Interviewer: The target is an HTH hxlR-type domain-containing protein from the Asgard group.

Target sequence: MMELDVTFFVRPAVWVVLKELSWGDRFEHDLSGKVEKEIDSTSMPFGEVADKLVGSEICYRFKGGEGNPYLTLTEKGWTITEKLLAIEDILKDWT

Starting binder: MTKEEFKERLRKKYEELVEKARNPENSTPEEKRYGRKLYRVLAELVREGTEIVGEPFPEEIEKAEEEGDIDKALVKLLEILAPLVEAVAELA

Predicted starting complex, target first:
């Protein structure tokens, strides 16, 4: 059983997803499209990102309209996302 | 101005941050305050993240904190979170 390591939370794809979810629940296909648009290349396929967020209970997956999967932030997910947004603000203030 | 120019500036600033934390005698008071502010949030993220993934908080960082050597603790946090620069740049 593969565990996440803490560097997962600083992956660009994860930041894109969590930042989007801070504005409201999103269909997975919209998140996937946003990641592809914003991230040059990369590392972890979106399906794996989504599965790891759900498996770690950072996100909660449910069926939305037409049966398409949605993600929402859990309470744990909000805690992590707030830290990431704070880090982003601090680093942008530096530059 | 361009995303690529911003990424390069941020990467250079990040390298400077690491160098300053490794050589704290070269840091201005403002740079030290910035480093402390960043350290606090990074440490909180790593504590929460390790709890979520079921791993212990890094022992080396804990020892640096106990010794009051926040610059050393920050260096180690930055090493663990090396992808941070790319993540922030992609969100800019």

All structures and binding changes here are computed predictions, unconfirmed by measurement.

The first trial makes I52->L, L84->I and V88->L in the binder. Is this variant predicted to hold the target more tightly?

Designer: Seemingly not; its grip loosens. Positions 52 and 84 keep their hydrophobic partners, while L88 stays on target W15 and trades K92 for E88 and L91. Binder L10 loses target T95. These contacts don't clearly explain the drop, and the starting design remains the reference.

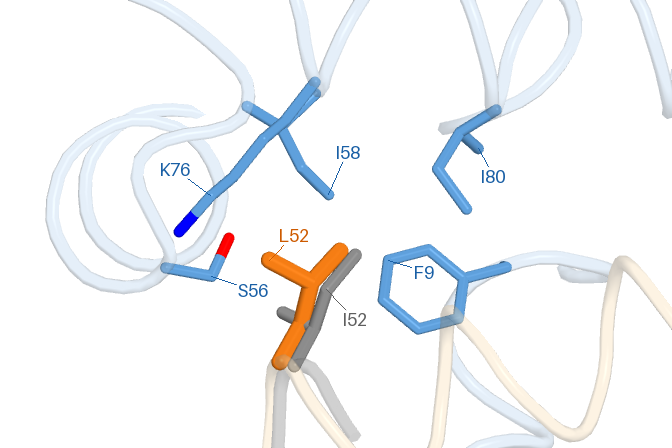
Binder I52->L near target F9, I58, K76 and I80, with the old side chain gray, the new one orange and target residues blue. Throughout, dashed lines are the polar contacts of just the one model drawn; the text follows the consensus of the predictions, so the two can differ.

Interviewer: Do V41->T and L91->N sacrifice predicted binding strength?

Designer: No, strength is about preserved. The more polar T41 keeps target I87 but loses K83 and A86. Binder N91 leaves target W15, stays on V16 and hydrogen-bonds through the backbone to K19, perhaps offsetting the lost packing. Neither swap is kept.

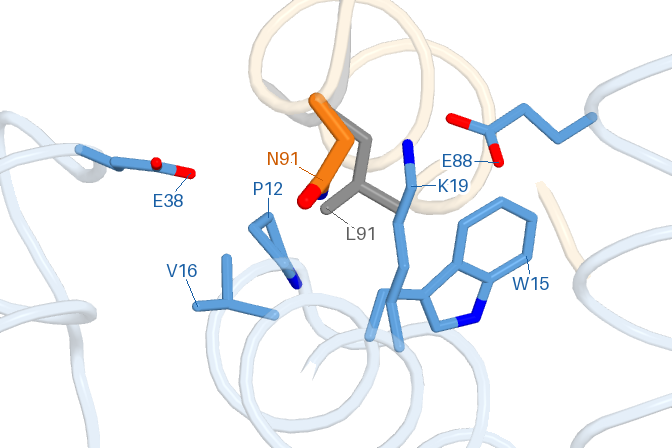
Binder L91->N near target W15, V16 and K19.

Interviewer: Do K13->M, L42->F and A92->L weaken binding in the model?

Designer: Yes, severely, and no reliable complex emerges. In the reference, binder K13 lies against target W94 and T95, L42 rests on I87, and A92 grazes K92. A phenyl ring may crowd position 42, but I can't single out one swap. All are dropped.

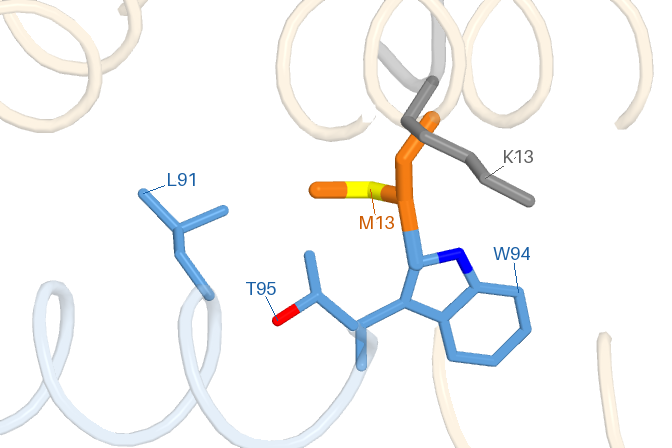
Binder K13->M near target L91, W94 and T95.

Interviewer: If the binder carried S27->A, Y34->F and I80->L, would its predicted binding get stronger?

Designer: Yes, it would. Without the hydroxyl, F34 keeps target W94 and adds I90, a pair well suited to a nonpolar ring. L80 settles onto target V6, which isoleucine only brushed, while loop position 27 has no lasting contact either way. Better hydrophobic packing may explain the gain, and this becomes the reference.

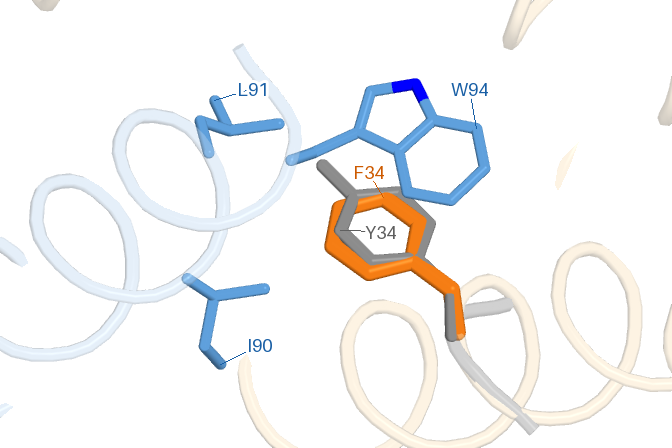
Binder Y34->F near target I90, L91 and W94.

Interviewer: Does a variant with E44->Q, V88->Q and L91->Q lose predicted affinity?

Designer: Yes, a great deal, leaving no trustworthy docking arrangement. Binder E44 forms a salt bridge with target K83 in the reference, while binder V88 and L91, on helix 4, both cover target W15. Glutamines remove that charge and put polar amides against a hydrophobic patch, so either effect could contribute. The reference stands.

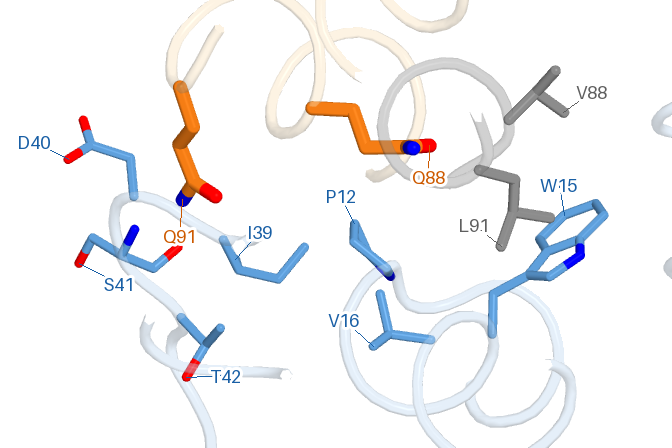
Binder V88->Q and L91->Q, overlaid on the earlier pose, near target P12, W15 and V16.

Interviewer: Do G68->E and L81->A hurt the modelled binding?

Designer: No, they help. Loop position 68 makes no stable target contact, and A81 still touches target V10 despite being smaller. Elsewhere, binder E48 gains a hydrogen bond to target T79 and binder P83 meets target P12, although binder L80 leaves V6. The binder may be seating differently, but the cause is unclear. Both swaps enter the reference.

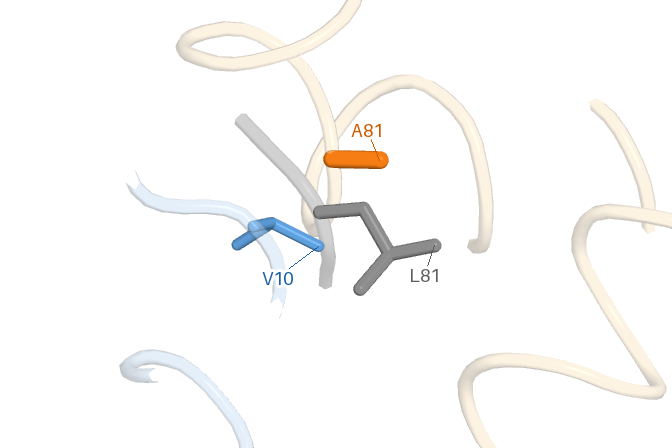
Binder L81->A beside target V10.

Interviewer: With E31->S, A87->R and L91->F, is the binder expected to hold on more tightly?

Designer: Seemingly not; its grip loosens sharply. S31 loses target W94, and F91 leaves W15 and only skims K92. R87 keeps target P12 and W15, adding V16 and a salt bridge to E38. However, binder L84 loses its backbone hydrogen bond to target V10, so the bulkier residues may displace helix 4. Even with a new salt bridge, the set is discarded.

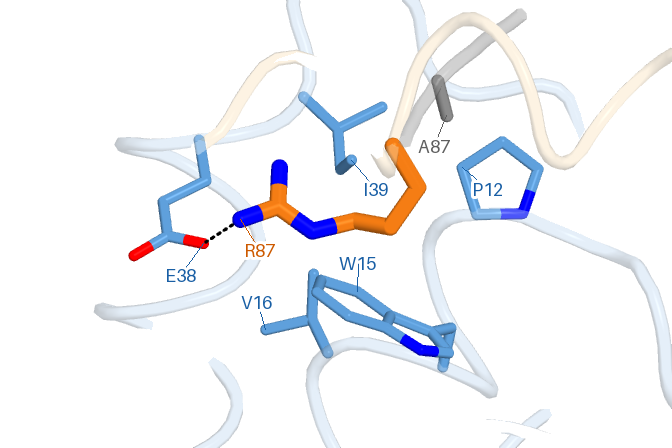
Binder A87->R near target P12, W15, V16 and E38.

Interviewer: Do F34->I, E44->D and V88->I cost any strength in the prediction?

Designer: No, strength improves. I34 keeps target W94 but gives up I90, and the shorter D44 still meets K83. I88 has the same partners as valine, target W15, E88 and L91, and its extra carbon may fill that space better. Binder helix 1 also gains contacts with target L91 and T95. The three share the credit and form the new reference.

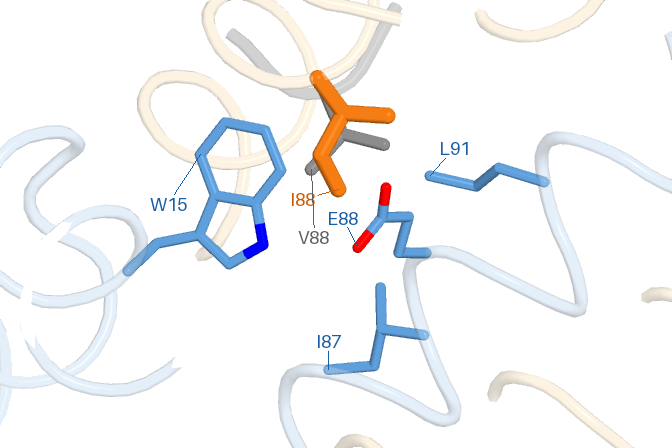
Binder V88->I near target W15, I87, E88 and L91.

Interviewer: Are I52->L, V53->S and I88->L predicted to weaken binding?

Designer: Yes, greatly. Binder L52 keeps target F9 but moves from K76 and I80 to F8 and K52. The small, polar S53 retains only target D5, losing L4 and F9, and L88 loses target L91. The end of helix 2 appears to slip, with binder L45 also leaving target I80. None is carried forward.

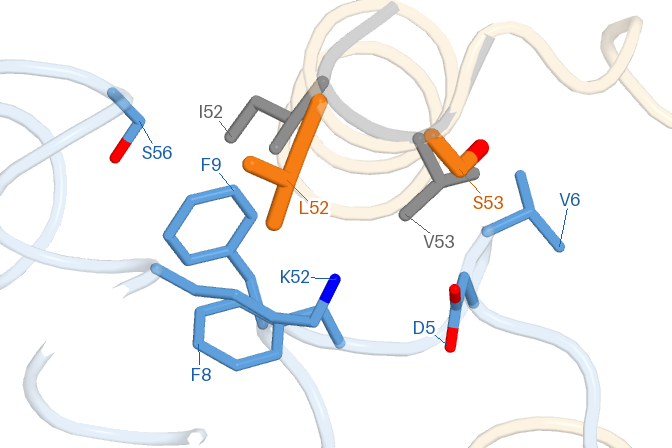
Binder I52->L and V53->S near target D5, F8, F9 and K52, with the old binder overlaid on the new pose.

Interviewer: Would L17->F and L38->V make the computed binding stronger?

Designer: No, it would weaken instead. Position 17 still touches target W94, and position 38 still touches I90. But binder V41 loses target A86 and L45 loses I80, suggesting that resizing these side chains shifts helix 2. The reference is unchanged.

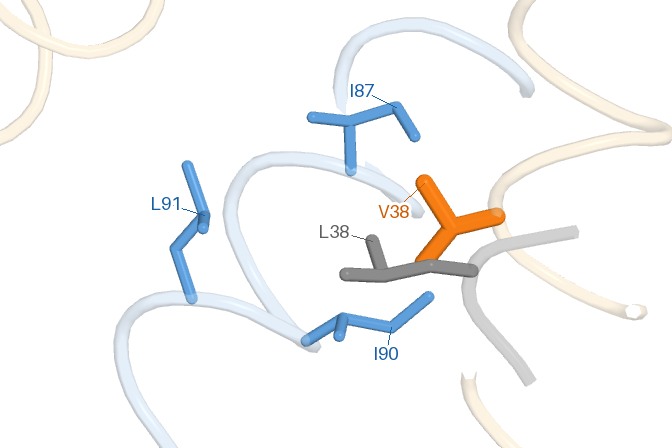
Binder L38->V near target I87, I90 and L91.

Interviewer: Does the L17->A, P83->V and I88->L variant lose affinity in the model?

Designer: Yes, heavily, and the binder can't be placed with confidence. In the reference, binder L17 contacts target W94, P83 contacts P12, and I88 contacts W15, E88 and L91. Alanine shortens one contact while the other swaps reshape helix 4's binding face, which may be too much together. They are all set aside.

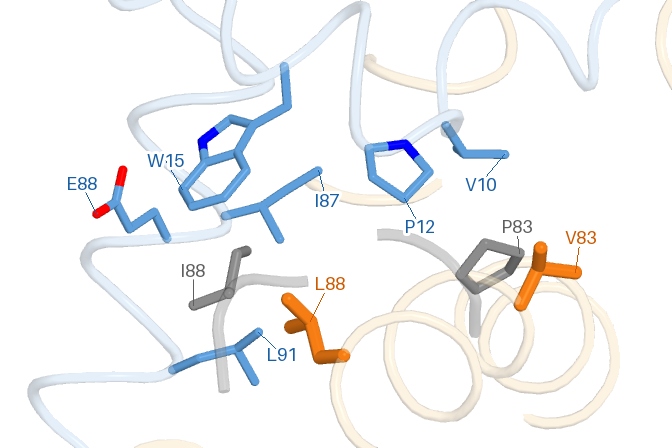
Binder I88->L and P83->V, overlaid on the earlier pose, near target V10, P12, W15 and L91.

Interviewer: Are I34->K, I52->V and I88->L expected to hurt binding?

Designer: Yes, badly. K34 still meets target W94, and L88 keeps its partners. The shorter V52 loses target F9, K76 and I80, touching only S56, and binder E48 loses its hydrogen bond to T79. Position 52 may need isoleucine's length and shape. Yet every variant with leucine at 88 has also fared worse, so the blame is uncertain. The reference stays.

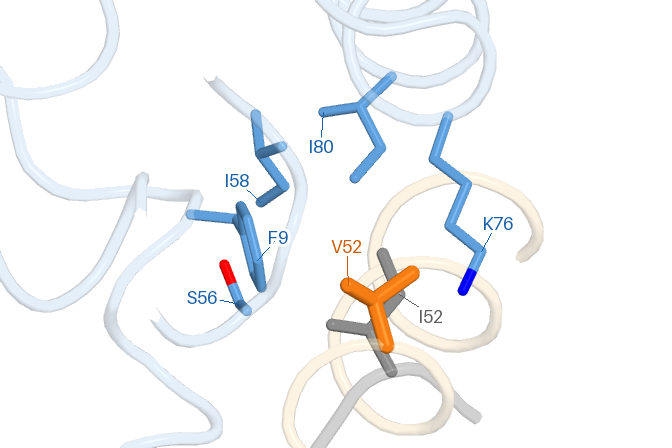
Binder I52->V near target F9, S56, K76 and I80.

Interviewer: Do I34->L and L45->E give a tighter predicted hold?

Designer: Seemingly not; the hold is much looser. L34 keeps target W94. E45 stays on target K83 and L84 but trades I80 for F9, and binder E48 again loses its bond to T79. A carboxylate among hydrophobic residues is probably costly, even with a lysine nearby. Neither swap is adopted.

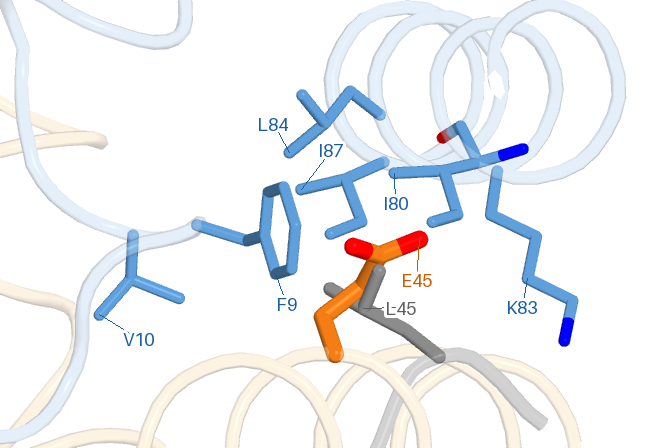
Binder L45->E near target F9, I80, K83 and L84.

Interviewer: Do L10->A and L80->M sacrifice modelled strength?

Designer: No, it improves. A10 gives up target L91 and T95, while the flexible M80 reaches V6, where leucine only grazed T7 and V10. Helix 1 rearranges its contacts: binder K3 and K7 form salt bridges with target D40, and E16 meets W94. These gains may outweigh the lost packing. The pair joins the reference.

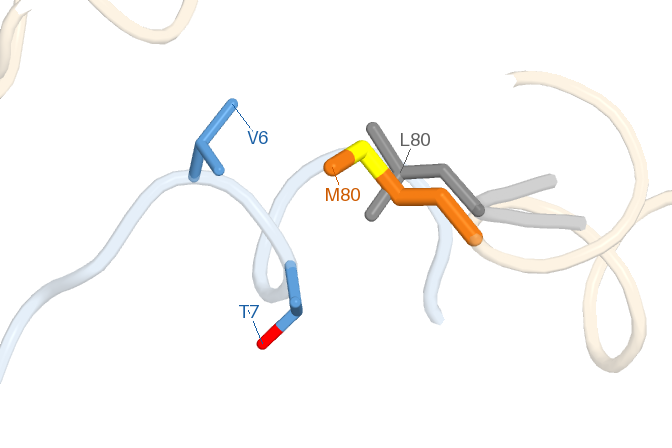
Binder L80->M near target V6 and T7.

Interviewer: Do L42->E, V46->D and L84->F weaken the predicted binding?

Designer: Yes, drastically, with no dependable binding mode left. In the reference, binder L42 sits on target I87 and V46 brushes V6. Binder L84 nestles against target V10, W15 and L84, with a backbone hydrogen bond to V10. Two charges and a larger ring probably fit this nonpolar surface poorly, so the reference holds.

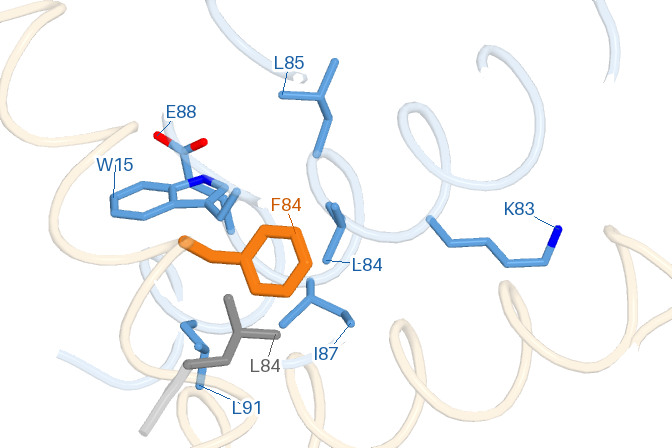
Binder L84->F, overlaid on the earlier pose, near target W15, L84, I87 and L91.

Interviewer: If the binder carried E16->Y, D44->E and A92->N, would the model show stronger binding?

Designer: No, it would stay about the same. Y16 and E44 keep their respective target partners, W94 and K83. N92 turns a simple contact with target E88 into a hydrogen bond and also touches K92, but binder L45 loses target L84 and binder L91 loses E38. The changes may cancel out, and the swaps aren't kept.

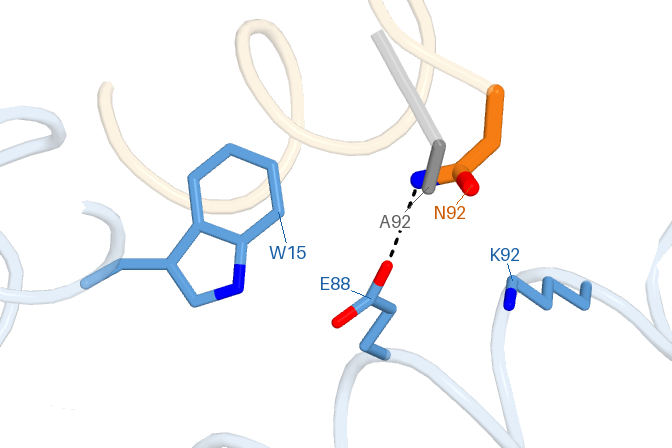
Binder A92->N near target W15, E88 and K92.

Interviewer: Which design comes out best overall?

Designer: The reference formed by adding L10->A and L80->M. Relative to the start, it carries L10->A, S27->A, Y34->I, E44->D, G68->E, I80->M, L81->A and V88->I. It is predicted to bind far better, and its modelled interface is high in confidence.

Final binder: MTKEEFKERARKKYEELVEKARNPENATPEEKRIGRKLYRVLADLVREGTEIVGEPFPEEIEKAEEEEDIDKALVKLLEMAAPLVEAIAELA

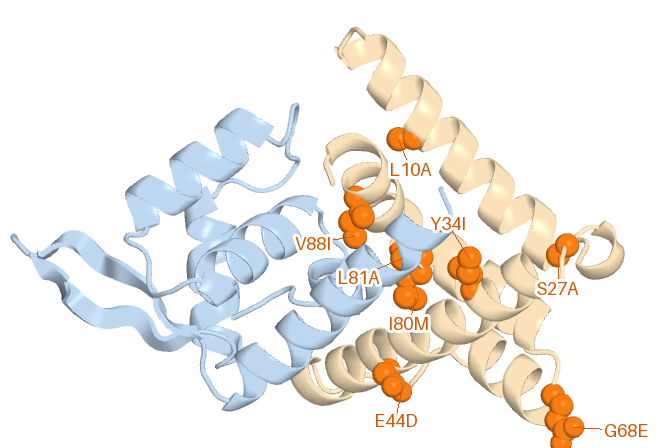
The final complex, with the target pale blue, the binder pale orange and side chains that differ from the start as orange spheres.

Interviewer: What does this target want from a binder?

Designer: The predictions favor a closely fitted hydrophobic face on helices 2 and 4, though grouped swaps make each position's preference an inference. On binder helix 2, I34, L38, V41, L42 and L45 follow the target helix from W94 back to I80, while I52 and V53 cover target F9. On binder helix 4, M80 reaches target V6, the small A81 touches V10, and P83 and A87 meet P12. Binder L84 and I88 cover target W15, with L84 also bonding to the backbone of V10.

Charge is favored around that face, with binder K3 and K7 at target D40, and binder D44 and E48 beside target K83. Binder positions 16, 41, 91 and 92 tolerate some change.

The predictions argue against acids at binder 42, 45 and 46, bulky side chains at 42, 84 and 87, and polar ones at 53 and 88. They also favor isoleucine over leucine at 52 and 88, so even a conservative swap deserves caution here.